# Fitting a nanobody to a DUF2442 protein

The surface this nanobody comes to cover is a patchwork of helices, short strands and loops, with aromatic side chains lying among charged and polar ones. It belongs to a DUF2442 domain-containing protein from Bacillota.

Target sequence: MKSDNLDFFPEVFQAVAGKNFTVYAYMNDGQVRLYDMKPVIKRGGVFKVLENENIFREKLTVLNNSIAWDLSGDRDESRCIDIDPFQVFHSPIVNDFPEDAPDAE

Starting nanobody: DVQLVESGGGLVQAGGSLRLSCAASGFTFSDYLMYWGRQAPGKGREWVSGILWDGDFTAYASSVKGRFTISRDNAKNTLYLQMNNLKPEDTALYYCARQEEPGSARLYWGQGTQVTVSS

Here is the predicted structure of the unmutated complex.
């Protein structure tokens, strides 16, 4: 199998909540990936709060080129939950993503 | 508990090579995405390279691309960094790191191993 070496670090510049605790991640290689948060939430820890659908959808943002949840509302990185962009980059590329406003699902 | 122990650092002349190792224990190594980072004196820590849990996908900072190779041996619970064509600006304390939790952008760092590249 060929080794895929990146000469850049993966980055997310836009994130849109999907159904069933998924996130459409718009990434710096021009692709959109669908990241499944269910396994991460199921493990608990700092991610357990995201079981609440309102928090999952309403606090979702992008901070430091990562999928994040700004729980405090002040974009303080020490108070945000964020997801490793390299792990998001490994998620499936999708073509059925929303191109317009988030509620265009 | 979780331990990450780096080794293989040292003094090397510019153009030389070193291979760093990170021995991992206290967790299921093959479940975790792993990184190397470094910190030069008086500077902040910077990301160097990352590798997925099965080793099939890697990423590098542009400053080290083509010179450094990250790898892992999940049977030995060990992460590696092969560093070739070393430059004085590569002088730093090198750390391996694991996600604090799977998925997290926050990292758990080892204690580091010193690499010094003389001109």
């Amino acid at each position: 199998m060929k080794s895929d070496n990146l000469d850049f670090f993966p980055e997310v510049f836009q994130a849109v909540a999907g159904k069933n605790f998924t996130v459409y991640a718009y990434m710096n290689d021009g692709q959109v990936r669908l990241y499944d948060m269910k396994p991460v939430i199921k493990r608990g820890g700092v991610f357990k709060v995201l079981e609440n659908e309102n928090i999952f959808r309403e606090k979702l943002t992008v901070l430091n080129n990562s999928i994040a949840w700004d729980l405090s509302g002040d974009r303080d990185e020490s108070r945000c939950i964020d997801i490793d962009p390299f792990q998001v980059f490994h998620s499936p590329i999708v073509n059925d993503f929303p191109e317009d406003a988030p509620d265009a699902e | 508990d979780v331990q990450l122990v780096e080794s293989g650092g040292g003094l090397v002349q510019a153009g030389g090579s070193l291979r760093l190792s990170c021995a991992a224990s206290g967790f299921t190594f093959s479940d975790y995405l792993m990184y190397w980072g470094r910190q030069a004196p008086g500077k902040g820590r910077e990301w160097v390279s990352g590798i997925l849990w099965d080793g099939d996908f890697t990423a590098y900072a542009s400053s080290v691309k083509g010179r450094f190779t990250i790898s892992r041996d999940n049977a030995k619970n060990t992460l590696y960094l092969q560093m070739n064509n070393l430059k004085p600006e590569d002088t730093a304390l090198y750390y391996c790191a694991r996600q604090e939790e799977p998925g997290s952008a926050r990292l758990y760092w080892g204690q580091g191993t010193q690499v010094t590249v003389s001109s």

Every structure and outcome here comes from computer predictions of the complex, with nothing measured. Residues are numbered sequentially along each chain, not by an antibody scheme. All mutations are in the binder, whose three variable loops are CDR1, CDR2 and CDR3, and each variant is built on and compared with the best design so far.

## 1. D56Y

Q: The starting design has no reliable placement on the target, so its contacts are unknown. What happens when D56Y replaces an acidic CDR2 residue with an aromatic one?

A: Predicted affinity decreases. The variant cannot be placed reliably either, and the starting design stays.

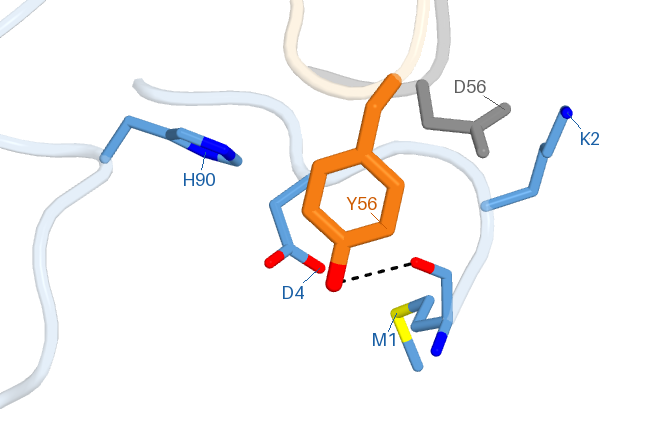
D56Y with target M1, K2, D4 and H90, showing the old side chain in gray, the new one in orange and the target's residues in blue. Dashes in these pictures mark polar contacts in a single prediction; the text follows the consensus of the predictions, so the two can differ.

## 2. A59W

Q: Binder A59, also in CDR2, has only a methyl side chain and no known partner. How does the much bulkier A59W fare?

A: The modelled interface deteriorates. Tryptophan offers plenty of surface to bury, but the binder's position remains uncertain.

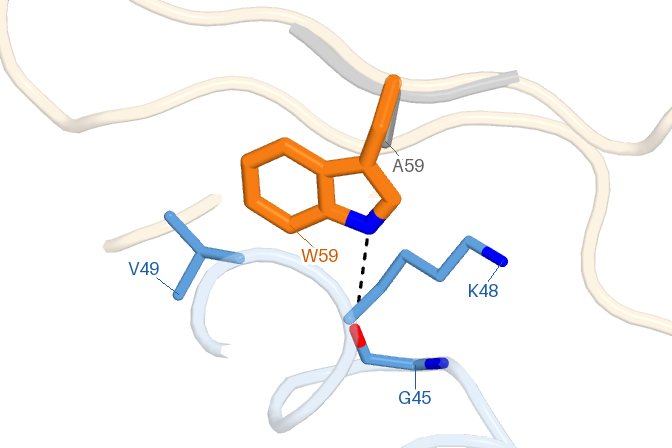
A59W with target G45, K48 and V49, the old binder overlaid on the new pose.

## 3. G103I

Q: G103I puts a branched hydrophobic side chain on a CDR3 glycine whose contacts are undefined. What follows?

A: Predicted affinity falls, and no dependable pose emerges. The loop may need glycine's backbone freedom, though no contacts are available to support that idea.

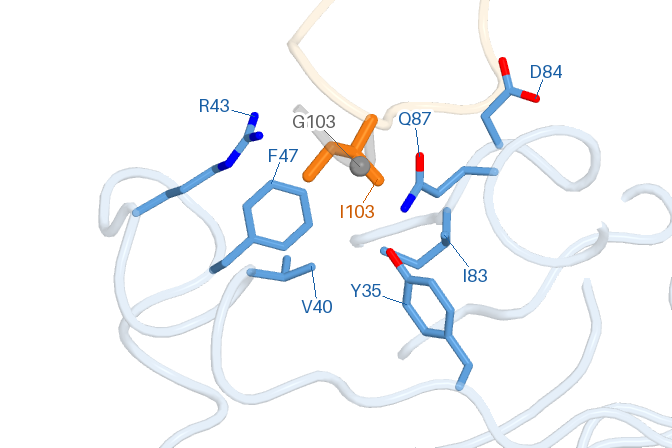
G103I with target residues including R43, F47, D84 and Q87.

## 4. G50K

Q: Binder G50, in CDR2, has no established partner. What does a long, positively charged side chain do here, in G50K?

A: The modelled interface gets worse. With the docking still unresolved, the loss cannot be traced to any contact.

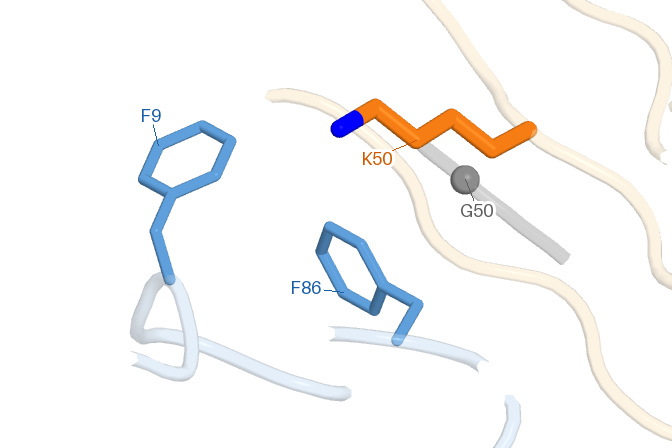
G50K with target F9 and F86.

## 5. G50D

Q: What about a shorter side chain of the opposite charge at the same glycine, G50D?

A: This also lowers predicted affinity and leaves the pose in doubt. Since both charges lose, the position may be poorly suited to charged groups.

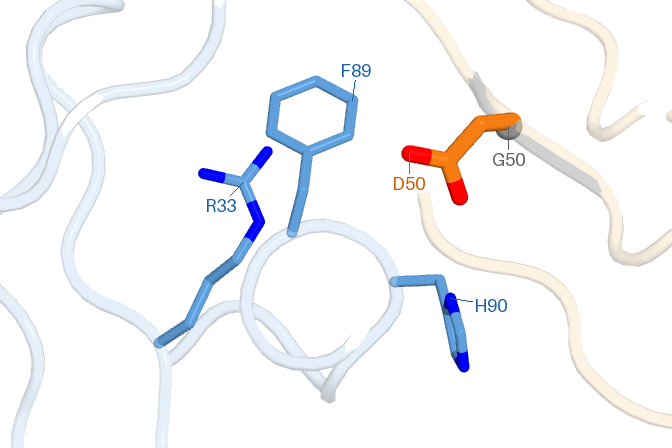
G50D with target R33, F89 and H90, the old binder overlaid on the new pose.

## 6. W53S and A59V

Q: W53S removes a large aromatic group from CDR2, while A59V adds a little bulk. Neither original residue has known contacts. How does the pair do?

A: Together they worsen the modelled interface. There is no trustworthy pose to inspect, and their effects cannot be separated.

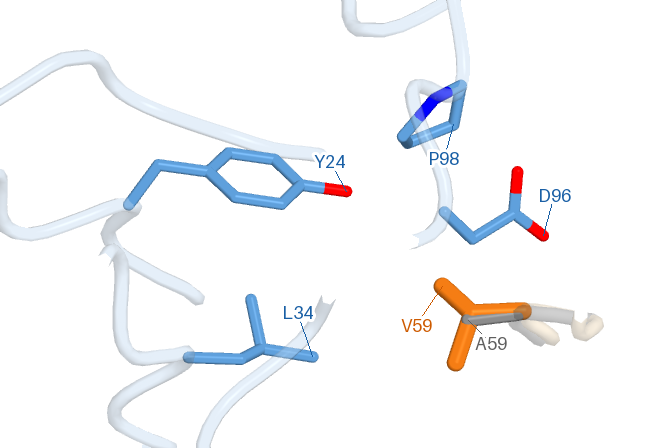
A59V with target Y24, L34, D96 and P98, the old binder overlaid on the new pose.

## 7. G103K

Q: Binder G103 still has no assigned partner. What if G103K gives it a flexible, charged side chain?

A: Predicted affinity decreases, with the placement still unclear. Two very different replacements have lost here, which fits a preference for glycine without proving it.

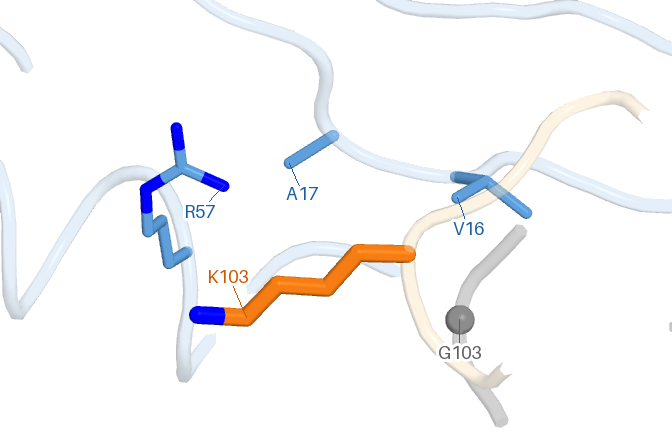
G103K with target V16, A17 and R57, the old binder overlaid on the new pose.

## 8. Q99K

Q: Q99K exchanges a neutral CDR3 amide, its contacts unknown, for a positive charge. What is the effect?

A: The modelled interface deteriorates. The pose is too uncertain to say why, and the starting sequence remains the best design so far.

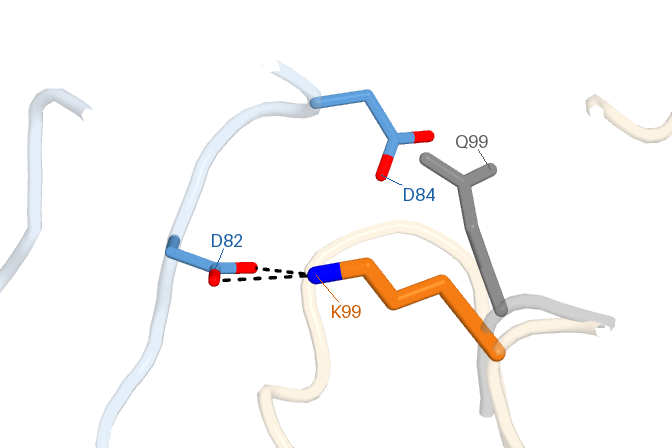
Q99K with target D82 and D84, the old binder overlaid on the new pose.

## 9. L52F and E101V

Q: L52F puts an aromatic ring in CDR2, and E101V makes an acidic CDR3 position hydrophobic. Neither old residue has a defined partner. What do they do together?

A: Predicted affinity increases greatly, and the binder now takes up a well-defined position. Its F52 rests against target F86, Q87 and H90, while its V101 meets target F47.

Both loops thus bring nonpolar surface to aromatic residues on target helices, which plausibly anchors the complex. Neither mutation is tested alone, so the credit belongs to the pair, and both are carried forward.

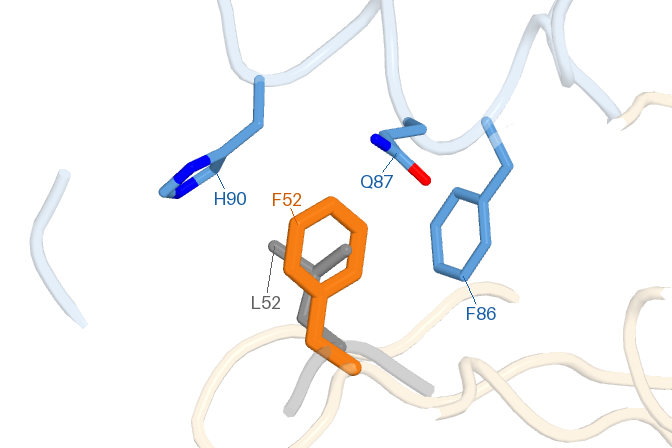
L52F with target F86, Q87 and H90.

## 10. A105R

Q: In CDR3, binder A105 lies against target D82 and I83, with a backbone-to-backbone hydrogen bond to D82. What does the longer side chain of A105R change?

A: The modelled interface improves. R105 keeps those contacts, reaches target N64, D84 and P85, and hydrogen bonds to the backbone of N64. Elsewhere, binder Y60 picks up target N5.

Despite the nearby aspartates, R105 shows no salt bridge, so the benefit probably comes from its reach and hydrogen bonding. A105R is kept.

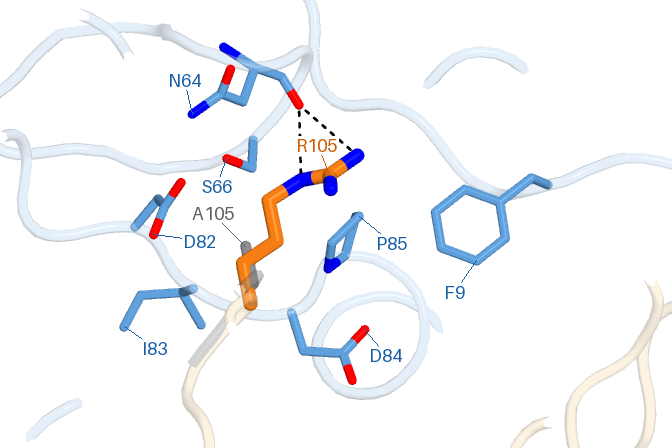
A105R with target residues including N64, D82, I83, D84 and P85.

## 11. A59Q

Q: Binder A59 now sits against target L6 and F86. How does this spot respond to the longer, polar A59Q?

A: Predicted affinity drops. Q59 touches target F86 and F89 but no longer L6. Binder F57 also loses target D4 and L6, and binder T58 loses its backbone hydrogen bond to D4.

The larger residue may push the target's N-terminal segment away. A preference for small size would also fit the earlier tryptophan and valine variants, although those had uncertain poses and valine was not tested alone. Alanine stays.

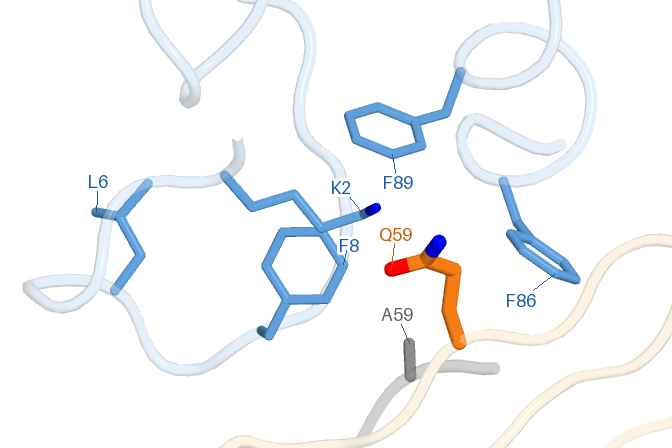
A59Q with target K2, L6, F8, F86 and F89.

## 12. F57P and Q99E

Q: Binder F57 in CDR2 contacts target D4, L6, F86, F89 and H90, while binder Q99 hydrogen bonds to target D84 and Q87. What comes of combining F57P and Q99E?

A: The modelled interface deteriorates sharply, and the binder can no longer be placed with confidence. Proline removes a broad aromatic surface and constrains the backbone, while glutamate would put a negative charge beside target D84. Either or both could be responsible, and neither is kept.

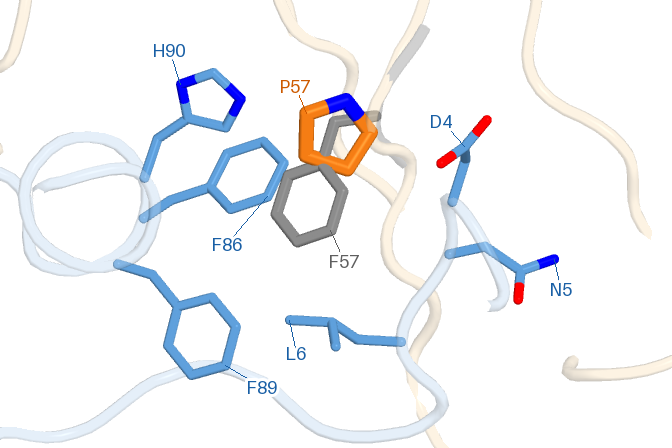
F57P with target D4, N5, L6, F86, F89 and H90, the variant overlaid on the earlier design's pose.

## 13. Y35R

Q: Binder Y35, in CDR1, hydrogen bonds to target D84 and leans on target F86. What happens when Y35R trades its ring for a positive charge?

A: There is a large decrease in predicted affinity. R35 forms a salt bridge with target D84 and touches target F9, but gives up F86. Binder F52 loses target Q87, and the backbone hydrogen bonds from binder T58 and Y60 to target D4 and F8 disappear.

Tyrosine seems to serve an acidic and an aromatic neighbour at once, and a salt bridge apparently cannot make up for the disturbed fit. Y35 stays.

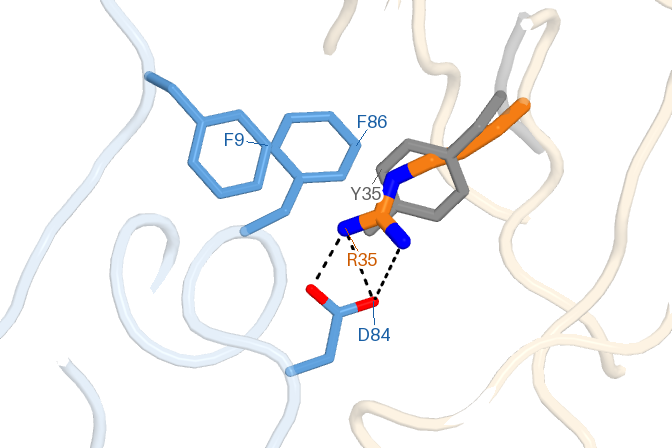
Y35R with target F9, D84 and F86.

## 14. L33N and R105A

Q: Binder L33 in CDR1 touches target F86 and Q87, and binder R105 spans target N64 and D82 through P85. How does the polar L33N fare alongside the reversion R105A?

A: The modelled interface becomes far worse. N33 only grazes target D84, F86 and Q87, and A105 holds on to just D82. Binder W47, W53 and F57 lose target F8, Q87 and L6 respectively, although binder S104 gains a hydrogen bond to target D82 and binder R106 meets target S78.

Undoing the earlier arginine gain probably explains part of the loss, but the share due to L33N is unknown. Both mutations are dropped.

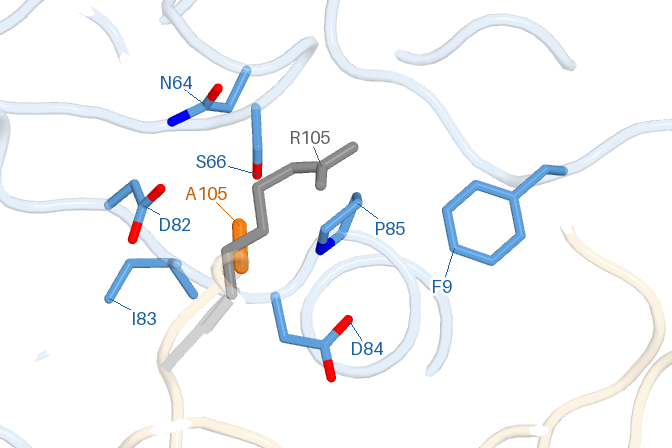
R105A with target residues including N64, D82, I83, D84 and P85.

## 15. P102S

Q: Binder P102 rests against target R43. What does P102S, a more flexible and polar choice, do in this part of CDR3?

A: Predicted affinity goes down. S102 still touches target R43, and binder Y35 even gains target F9, so the contacts do not explain the result. Proline may help hold the loop in shape, and it is retained.

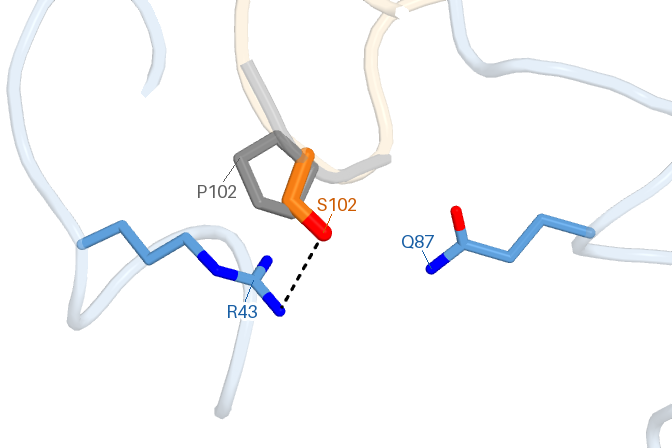
P102S with target R43 and Q87.

## 16. G50V

Q: Binder G50 makes only glancing contact with target F86. What is the effect of a small, branched hydrocarbon here, in G50V?

A: Predicted affinity increases. V50 packs against target F86, and the neighbours adjust. Binder framework residue W47 gains F86 and loses target F8, binder L33 lets go of F86, and binder F57 trades target D4 for S3. Binder D31 also forms a salt bridge with target R43.

Valine probably fills a nonpolar gap beside the F86 ring. That would fit the losses with lysine and aspartate, though those were tried before the binder had a settled pose. G50V is carried forward.

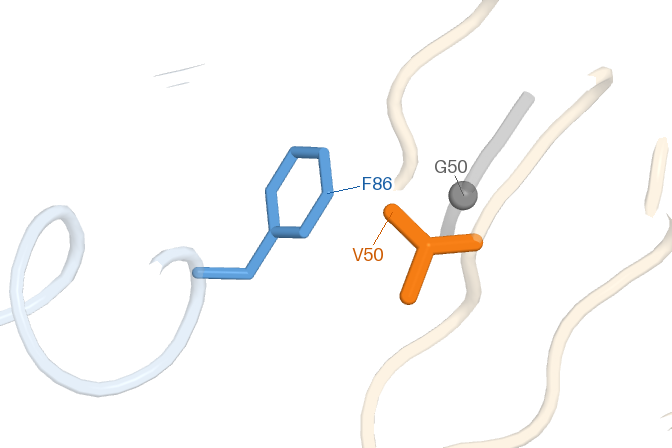
G50V with target F86.

## 17. Q99Y

Q: Binder Q99 hydrogen bonds to target D84 and Q87. What happens when Q99Y replaces its amide with a hydroxyl-bearing ring?

A: The modelled interface deteriorates severely, and the pose becomes unreliable. Tyrosine may be too bulky and rigid to reproduce those bonds. The lysine and glutamate variants also lost, the latter alongside another mutation, which is consistent with a need for glutamine's size and neutral amide. Q99 stays.

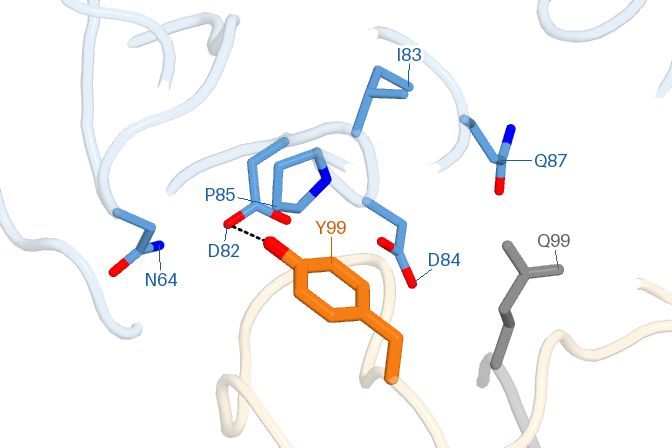
Q99Y with target N64, D82, I83, D84, P85 and Q87.

## What this target wants from a binder

The best design overall is variant 16, carrying G50V, L52F, E101V and A105R. Its interface is confidently modelled, and its predicted affinity is far above that of the start.

Final nanobody: DVQLVESGGGLVQAGGSLRLSCAASGFTFSDYLMYWGRQAPGKGREWVSVIFWDGDFTAYASSVKGRFTISRDNAKNTLYLQMNNLKPEDTALYYCARQEVPGSRRLYWGQGTQVTVSS

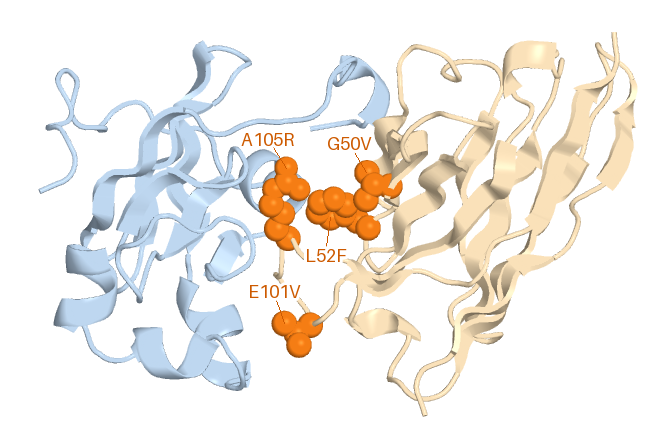
The whole final complex, with the target pale blue, the binder pale orange and the side chains that differ from the start as orange spheres.

The predictions favor nonpolar cover for the target helix bearing F86, Q87, F89 and H90. The binder supplies it with aromatic rings at Y35, W47, F52, W53 and F57, a leucine at 33, and compact side chains at V50 and A59. Binder V101, introduced together with F52, adds a hydrophobic contact with target F47.

Around that core, the predictions favor well-placed hydrogen bonds. Binder Y35 and Q99 both bond to target D84, and the backbones of binder G103 and R105 pair with those of target D84 and D82. The long R105 side chain reaches target N64, while binder D31, K65 and R106 form salt bridges with target R43, D7 and D82 respectively.

On the binder, the predictions argue against charge at 50, extra bulk at 59, and the tested replacements of Y35, Q99, P102 and G103, though the evidence on charge at 50 and on G103 comes from uncertain poses. L33 and F57 also look worth keeping, but were changed only in paired mutations. Near target D84, an opposite charge alone appears insufficient: the favored side chains make their polar contacts while preserving the packing around target F86.